The binder covers a surface of a bacterial DUF433 domain-containing protein where helices and loops present aromatic and aliphatic side chains alongside charged ones. All structures and binding changes described here are computed by a model, not measured.

Target sequence: MPIVSPKIYHPHIIRDPNVCGGSPVIAGSRFPVRSVVHYVLHLGLTPEEMVEKFPHLTLSKVYDALAYYYDNTDEITEDIADNTEEDLHRQFDPSHEQTQTLPR

Starting 64-residue minibinder: QSRKERIVERLYRRYRRKLDAAIKADPGISPKDAYDALEFVYELAKKKPEFARMPFEDVLNSLP

Computed backbone of the complex, before any changes:
């Protein structure tokens, strides 16, 4: 019997271009995988605490998001980095000038 | 109060208003559960102010 590489499948994770800019999210919600990774691995929450604090999550969905991260580490690391508060600071910078030149 | 603390507090007030509107619009949302989640993510945001928007957005992302 030939050995065939299994398809990697994350049944609770979806991507939709119209949801969170196409970032991977937990199915049935807009809750992104990047958030699960950040809260559990960076802030030290347990999957059980995640489910307690975010009632639309289940343990299977949280663990599937973590599994997605370990299968797609660079993608999720970059997605976290793209959501820093520094982007909001640029939005409030008063030195950013609107240059709209009208013909005279 | 530091610049980062002001940003987190401003985000808290902004997302509190968004959550108020969502609760008024959807009787399926438990106000107690929603406000408890907001207070919880406010504490997370204070731990890592450079990622402060993410926890606040996730309260909304968790609504039915």
């Amino acid at each position: 019997m030939p050995i065939v590489s299994p398809k990697i499948y994350h049944p609770h994770i979806i991507r939709d271009p119209n949801v969170c800019g196409g970032s991977p999210v937990i199915a049935g919600s807009r809750f992104p995988v990047r958030s699960v990774v950040h809260y559990v691995l960076h802030l030290g929450l347990t999957p059980e605490e995640m489910v307690e604090k975010f009632p639309h999550l289940t343990l299977s969905k949280v663990y599937d998001a973590l599994a997605y991260y370990y299968d797609n580490t660079d993608e999720i690391t970059e997605d976290i980095a793209d959501n820093t508060e520094e982007d909001l600071h640029r939005q409030f910078d008063p030195s950013h000038e609107q240059t709209q030149t009208l013909p005279r | 109060q530091s610049r980062k603390e002001r940003i987190v507090e401003r985000l808290y007030r902004r997302y509190r208003r968004k959550l108020d509107a969502a609760i008024k619009a959807d009787p399926g949302i438990s106000p107690k559960d929603a406000y408890d989640a907001l207070e919880f993510v406010y504490e997370l945001a204070k731990k890592k102010p450079e990622f402060a928007r993410m926890p606040f957005e996730d309260v909304l992302n968790s609504l039915p």

Residues belong to the binder unless assigned to the target. Initially, F40, V41 and L44 of helix 2 cover target Y39, L43, L45, K53 and F54, while D58 of helix 3 hydrogen-bonds to target S35 and Y39. Each mutant is built on the current lead, and its changes are kept only if it ranks higher.

F40->D with N61->Q is evaluated for binding, and the prediction is strongly unfavorable. F40 lies against target L45 and K53, whereas aspartate only grazes the lysine, probably sacrificing hydrophobic contact. Q61 keeps a hydrogen bond to the backbone of target R30 but leaves target F31.

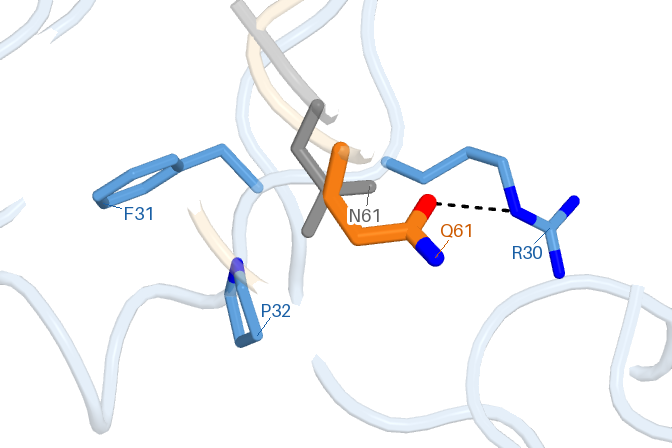
N61->Q beside target R30, F31 and P32, with the old side chain gray, the new one orange and target residues blue. In every panel, a dashed line is a polar contact in that particular model; the discussion ignores those that don't recur across predictions.

For F40->M with R53->D, the computed verdict is a large loss. Methionine trades target L45 for F54, and D53 in helix 3 approaches target D87, which may repel it. The binder shifts, breaking the backbone hydrogen bond between E50 and target E85.

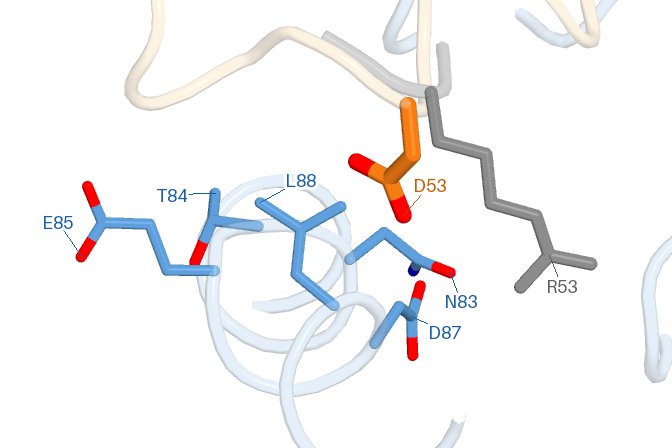
R53->D near target E85, D87 and L88.

R53->E with L60->I is predicted to stabilize the complex, and this mutant becomes the current lead. E53 only brushes target Q91, and position 60 has no stable contact before or after. The gain may come from a shifted pose: I7 meets target F92, D33 meets target P55, and S30 gains a backbone hydrogen bond with target H56, although E50 loses its bond to target E85.

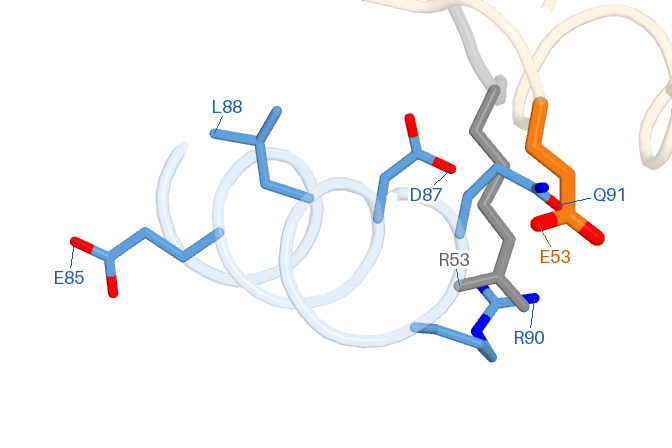
R53->E near target D87, R90 and Q91.

The modelled affinity with R3->E and N61->D trails that of the current lead. Position 3 in helix 1 has no lasting contact either way. D61 adds a salt bridge to target R30, but I7 leaves target F92 and M54 leaves target H38, losses that may outweigh it.

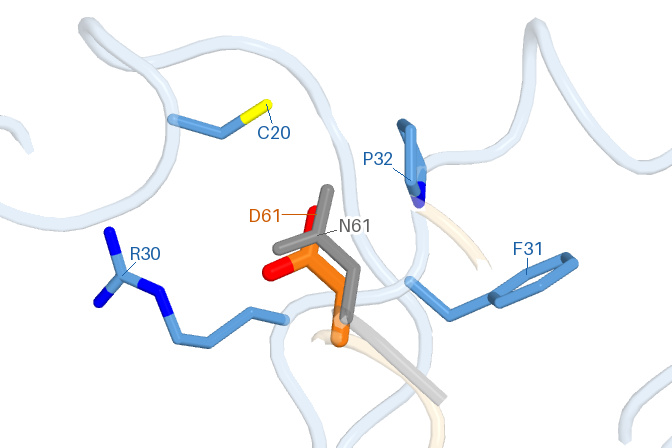
N61->D beside target R30 and F31.

Once G28->S and E53->R are in the sequence, affinity is expected to be lower. Loop position 28 still only skims target H56. The restored arginine forms a salt bridge with target D87 but sits near target R90, whose like charge may offset the benefit.

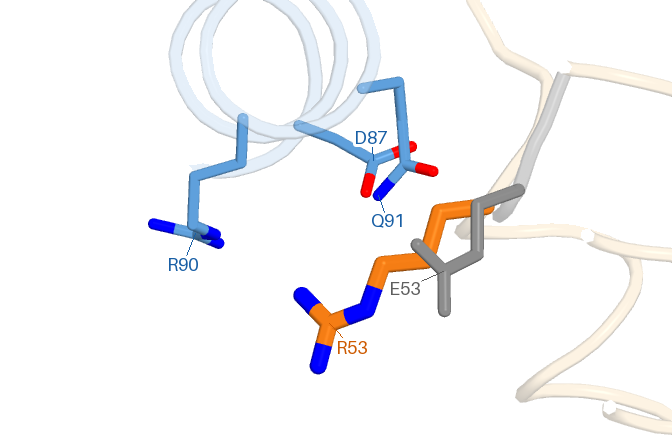
E53->R with target D87, R90 and Q91.

Predicted affinity after R3->E and R14->Y is sharply reduced. Neither helix 1 arginine holds a steady contact, nor does E3, while Y14 reaches target L102. The contacts do not explain the drop.

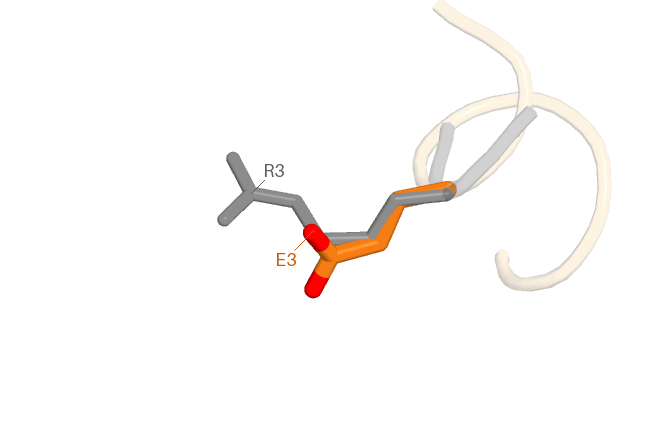
R3->E with the old binder overlaid on the new pose and no target residue near enough to draw.

E57->L with S62->H receives a strongly unfavorable binding prediction. The mutant cannot be placed reliably on the target. In the current lead, E57 has no stable partner, but S62 in helix 3 nestles against target F31, F54 and L57, where histidine may be too large.

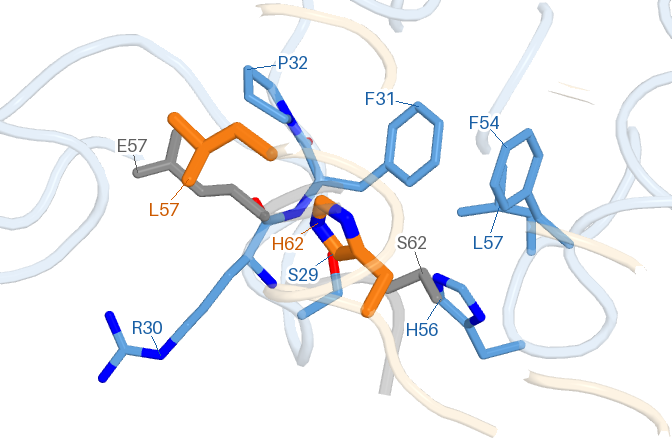
S62->H and E57->L near target F31, F54 and L57.

The modelled verdict on L11->H with D33->E is a loss. Position 11 makes no lasting contact in either design, and the longer acid at position 33 in helix 2 loosens its contact with target P55. D58 and S62 also disengage from target F54, which may contribute.

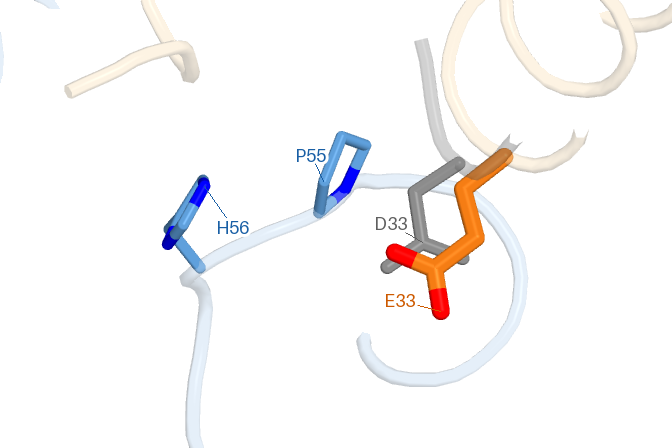
D33->E beside target P55 and H56.

R3->W with L63->S is predicted to destabilize the complex severely. No dependable binding mode emerges. R3 has no steady partner, whereas loop residue L63 rests on target H56; losing that nonpolar contact is one possible cause, and the added tryptophan another.

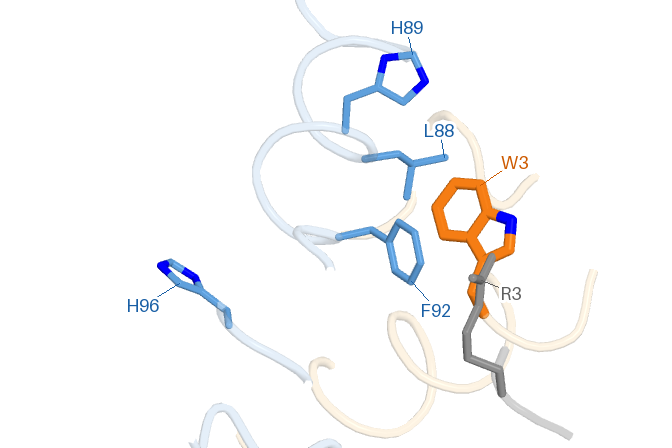
R3->W near target L88, H89, F92 and H96.

The computed affinity with A37->D and N61->I falls far below that of the current lead. The new pose is uncertain. A37 in helix 2 lies at the edge of target K53 and F54, perhaps with little room for a carboxylate. Branched isoleucine might disturb the backbone hydrogen bonds that N61 makes with target R30 and F31.

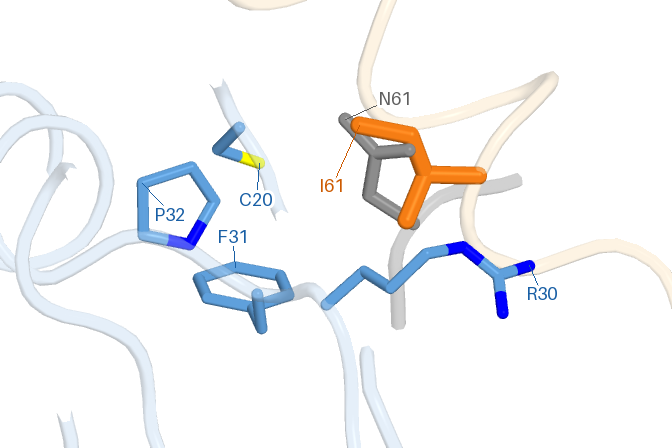
N61->I beside target C20, R30 and F31.

With D58->H and S62->Y in place, affinity is expected to be much lower. The model finds no convincing pose. Both original side chains are small and touch target F31 and F54, so rings plausibly crowd the site and disrupt the hydrogen bonds to target S35 and Y39.

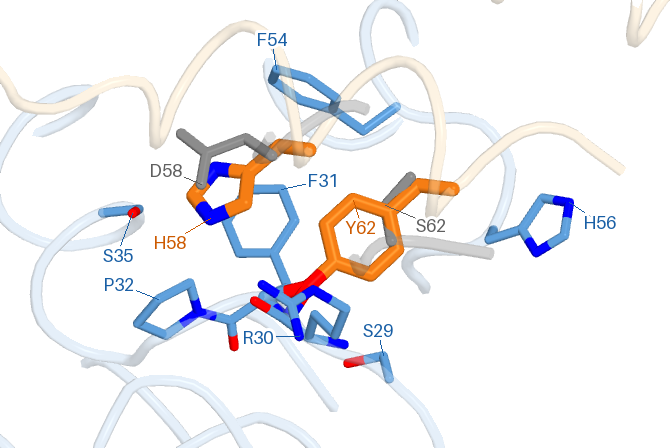
S62->Y and D58->H near target F31, S35 and F54.

After E57->D and D58->I, modelled affinity is greatly reduced. The binder shifts, and D57 gains a salt bridge to target R34. I58 contacts target H38 and Y39, with a backbone hydrogen bond to the latter, but gives up target F31, S35 and F54. The new contacts apparently cannot replace the old.

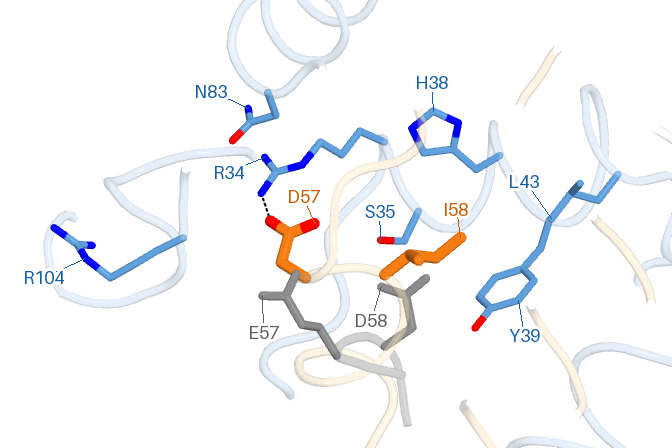
D58->I and E57->D near target R34, S35, H38 and Y39.

For E53->D with D58->A, the predicted effect on binding is strongly unfavorable. The mutant has no reliable placement. Alanine cannot make the side-chain hydrogen bonds of D58, suggesting that small size alone is insufficient here, although shortening E53 may also matter.

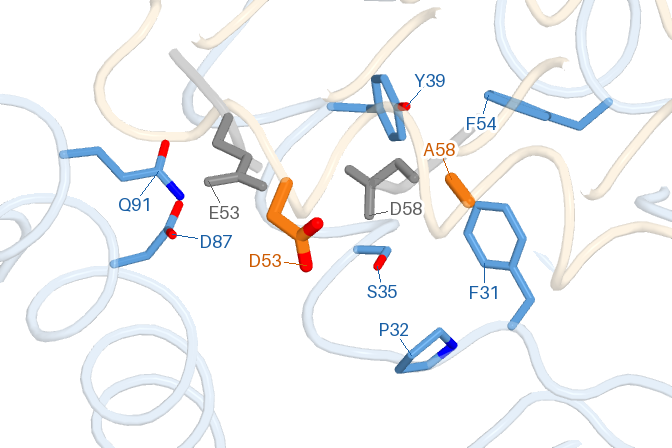
D58->A and E53->D near target S35, Y39, D87 and Q91.

E53->I with N61->V is computed to be a large loss. In a shifted pose, I53 merely grazes target N83 and E85. V61 still touches target R30 but lacks the backbone hydrogen bonds to target R30 and F31, consistent with branching near the backbone suiting this position poorly.

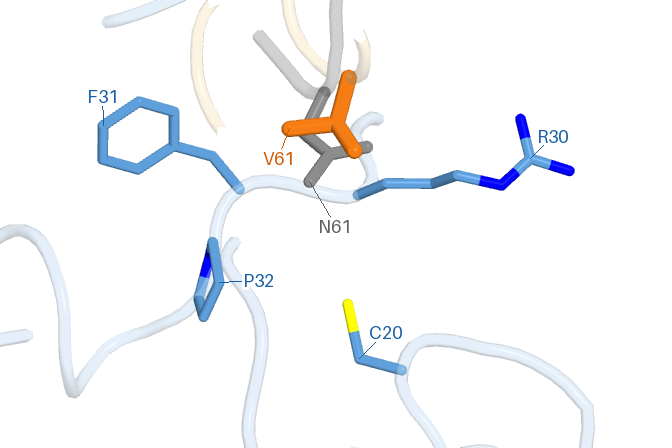
N61->V beside target R30, F31 and P32.

D33->P with F40->Y leaves the predicted stability of the complex about unchanged, so neither change is kept. Proline maintains the contact with target P55. Tyrosine retains target Y39 and K53, though not F54, suggesting that another aromatic ring can serve at position 40.

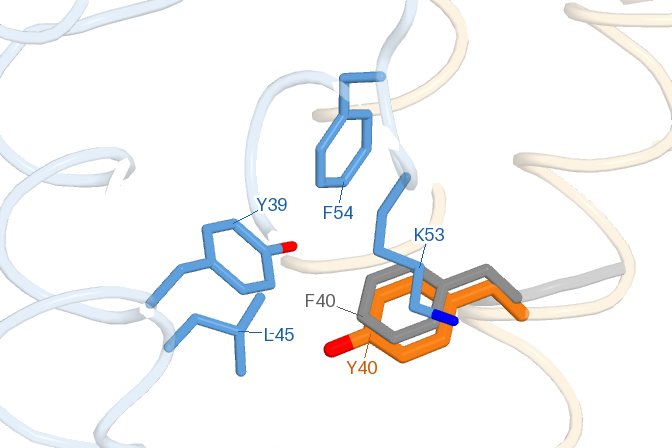
F40->Y among target Y39, L45, K53 and F54.

The predicted affinity with K18->L and P55->Y exceeds that of the current lead, and both changes are carried forward. Position 18 in helix 1 has no steady contact in either form. P55 in helix 3 scarcely reaches target Y39, whereas tyrosine lies against target H38 and Y39 and hydrogen-bonds to the histidine. This polar ring is a plausible contributor, but the two changes are not tested separately.

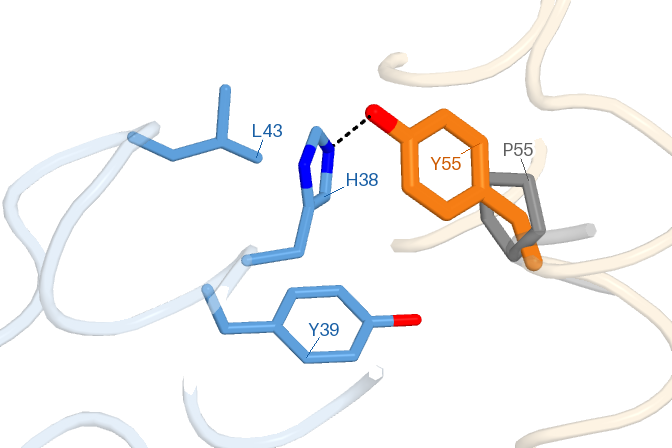
P55->Y beside target H38, Y39 and L43.

Once K4->F and V59->Y are introduced, expected affinity is much lower. Y59 in helix 3 engages target F54 more fully than valine does, but F4 lacks the lysine's contact with target F92. I7 also leaves target Q91 and F92, and D33 leaves target P55, so the local gain seems to be outweighed at the periphery.

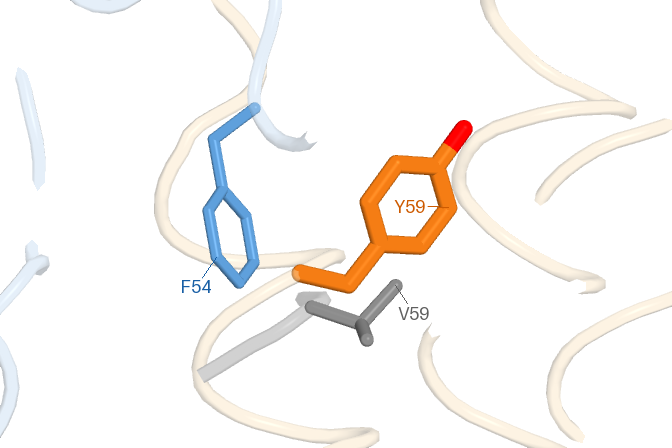
V59->Y beside target F54.

Computed affinity after D58->F and S62->L is greatly reduced. No trustworthy pose results. Phenylalanine removes the carboxylate facing target S35 and Y39, and both replacements probably add too much bulk beside target F31 and F54.

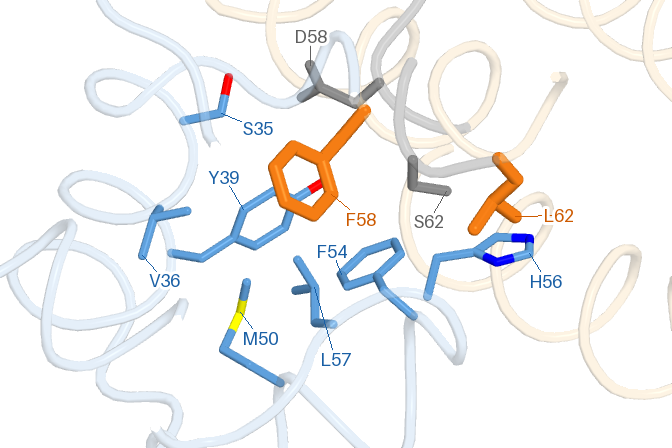
D58->F and S62->L near target S35, Y39 and F54.

The best design carries K18->L, R53->E, P55->Y and L60->I. Its interface is modelled with confidence, and its predicted binding is far better than that of the start.

Final sequence: QSRKERIVERLYRRYRRLLDAAIKADPGISPKDAYDALEFVYELAKKKPEFAEMYFEDVINSLP

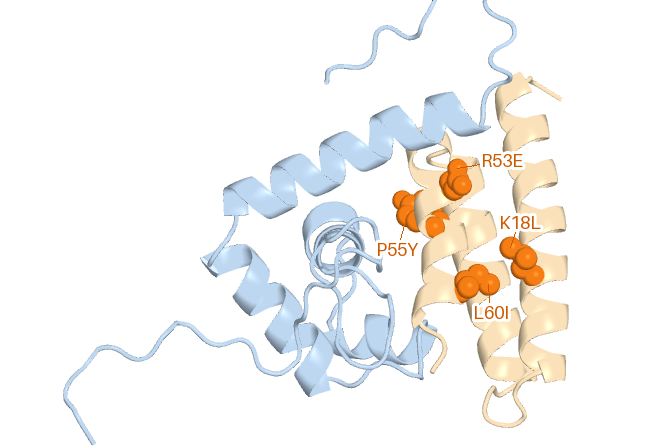
The final complex, with the target pale blue, the binder pale orange and side chains that differ from the start as orange spheres.

The predictions favor a binder that covers target Y39, L43, L45 and F54 with nonpolar helix 2 residues: V41, L44 and an aromatic ring at position 40. On helix 3, they favor aspartate at 58 to hydrogen-bond with target S35 and Y39, a small serine at 62 against target F31 and F54, and asparagine at 61, where the backbone pairs with target R30 and F31. Tyrosine at 55 appears to suit target H38 and Y39. Glutamate is the preferred residue tried at 53, ultimately forming a salt bridge with target R90 despite lying near target D87. Helix 1 extends the interface to target Q91 and F92, notably through K4 and I7.

The predictions disfavor replacing D58, enlarging S62, placing valine or isoleucine at 61, or removing the ring at 40, and a new salt bridge does not ensure a gain when other contacts are lost. Because every mutant pairs two changes, each preference for a single position remains an inference.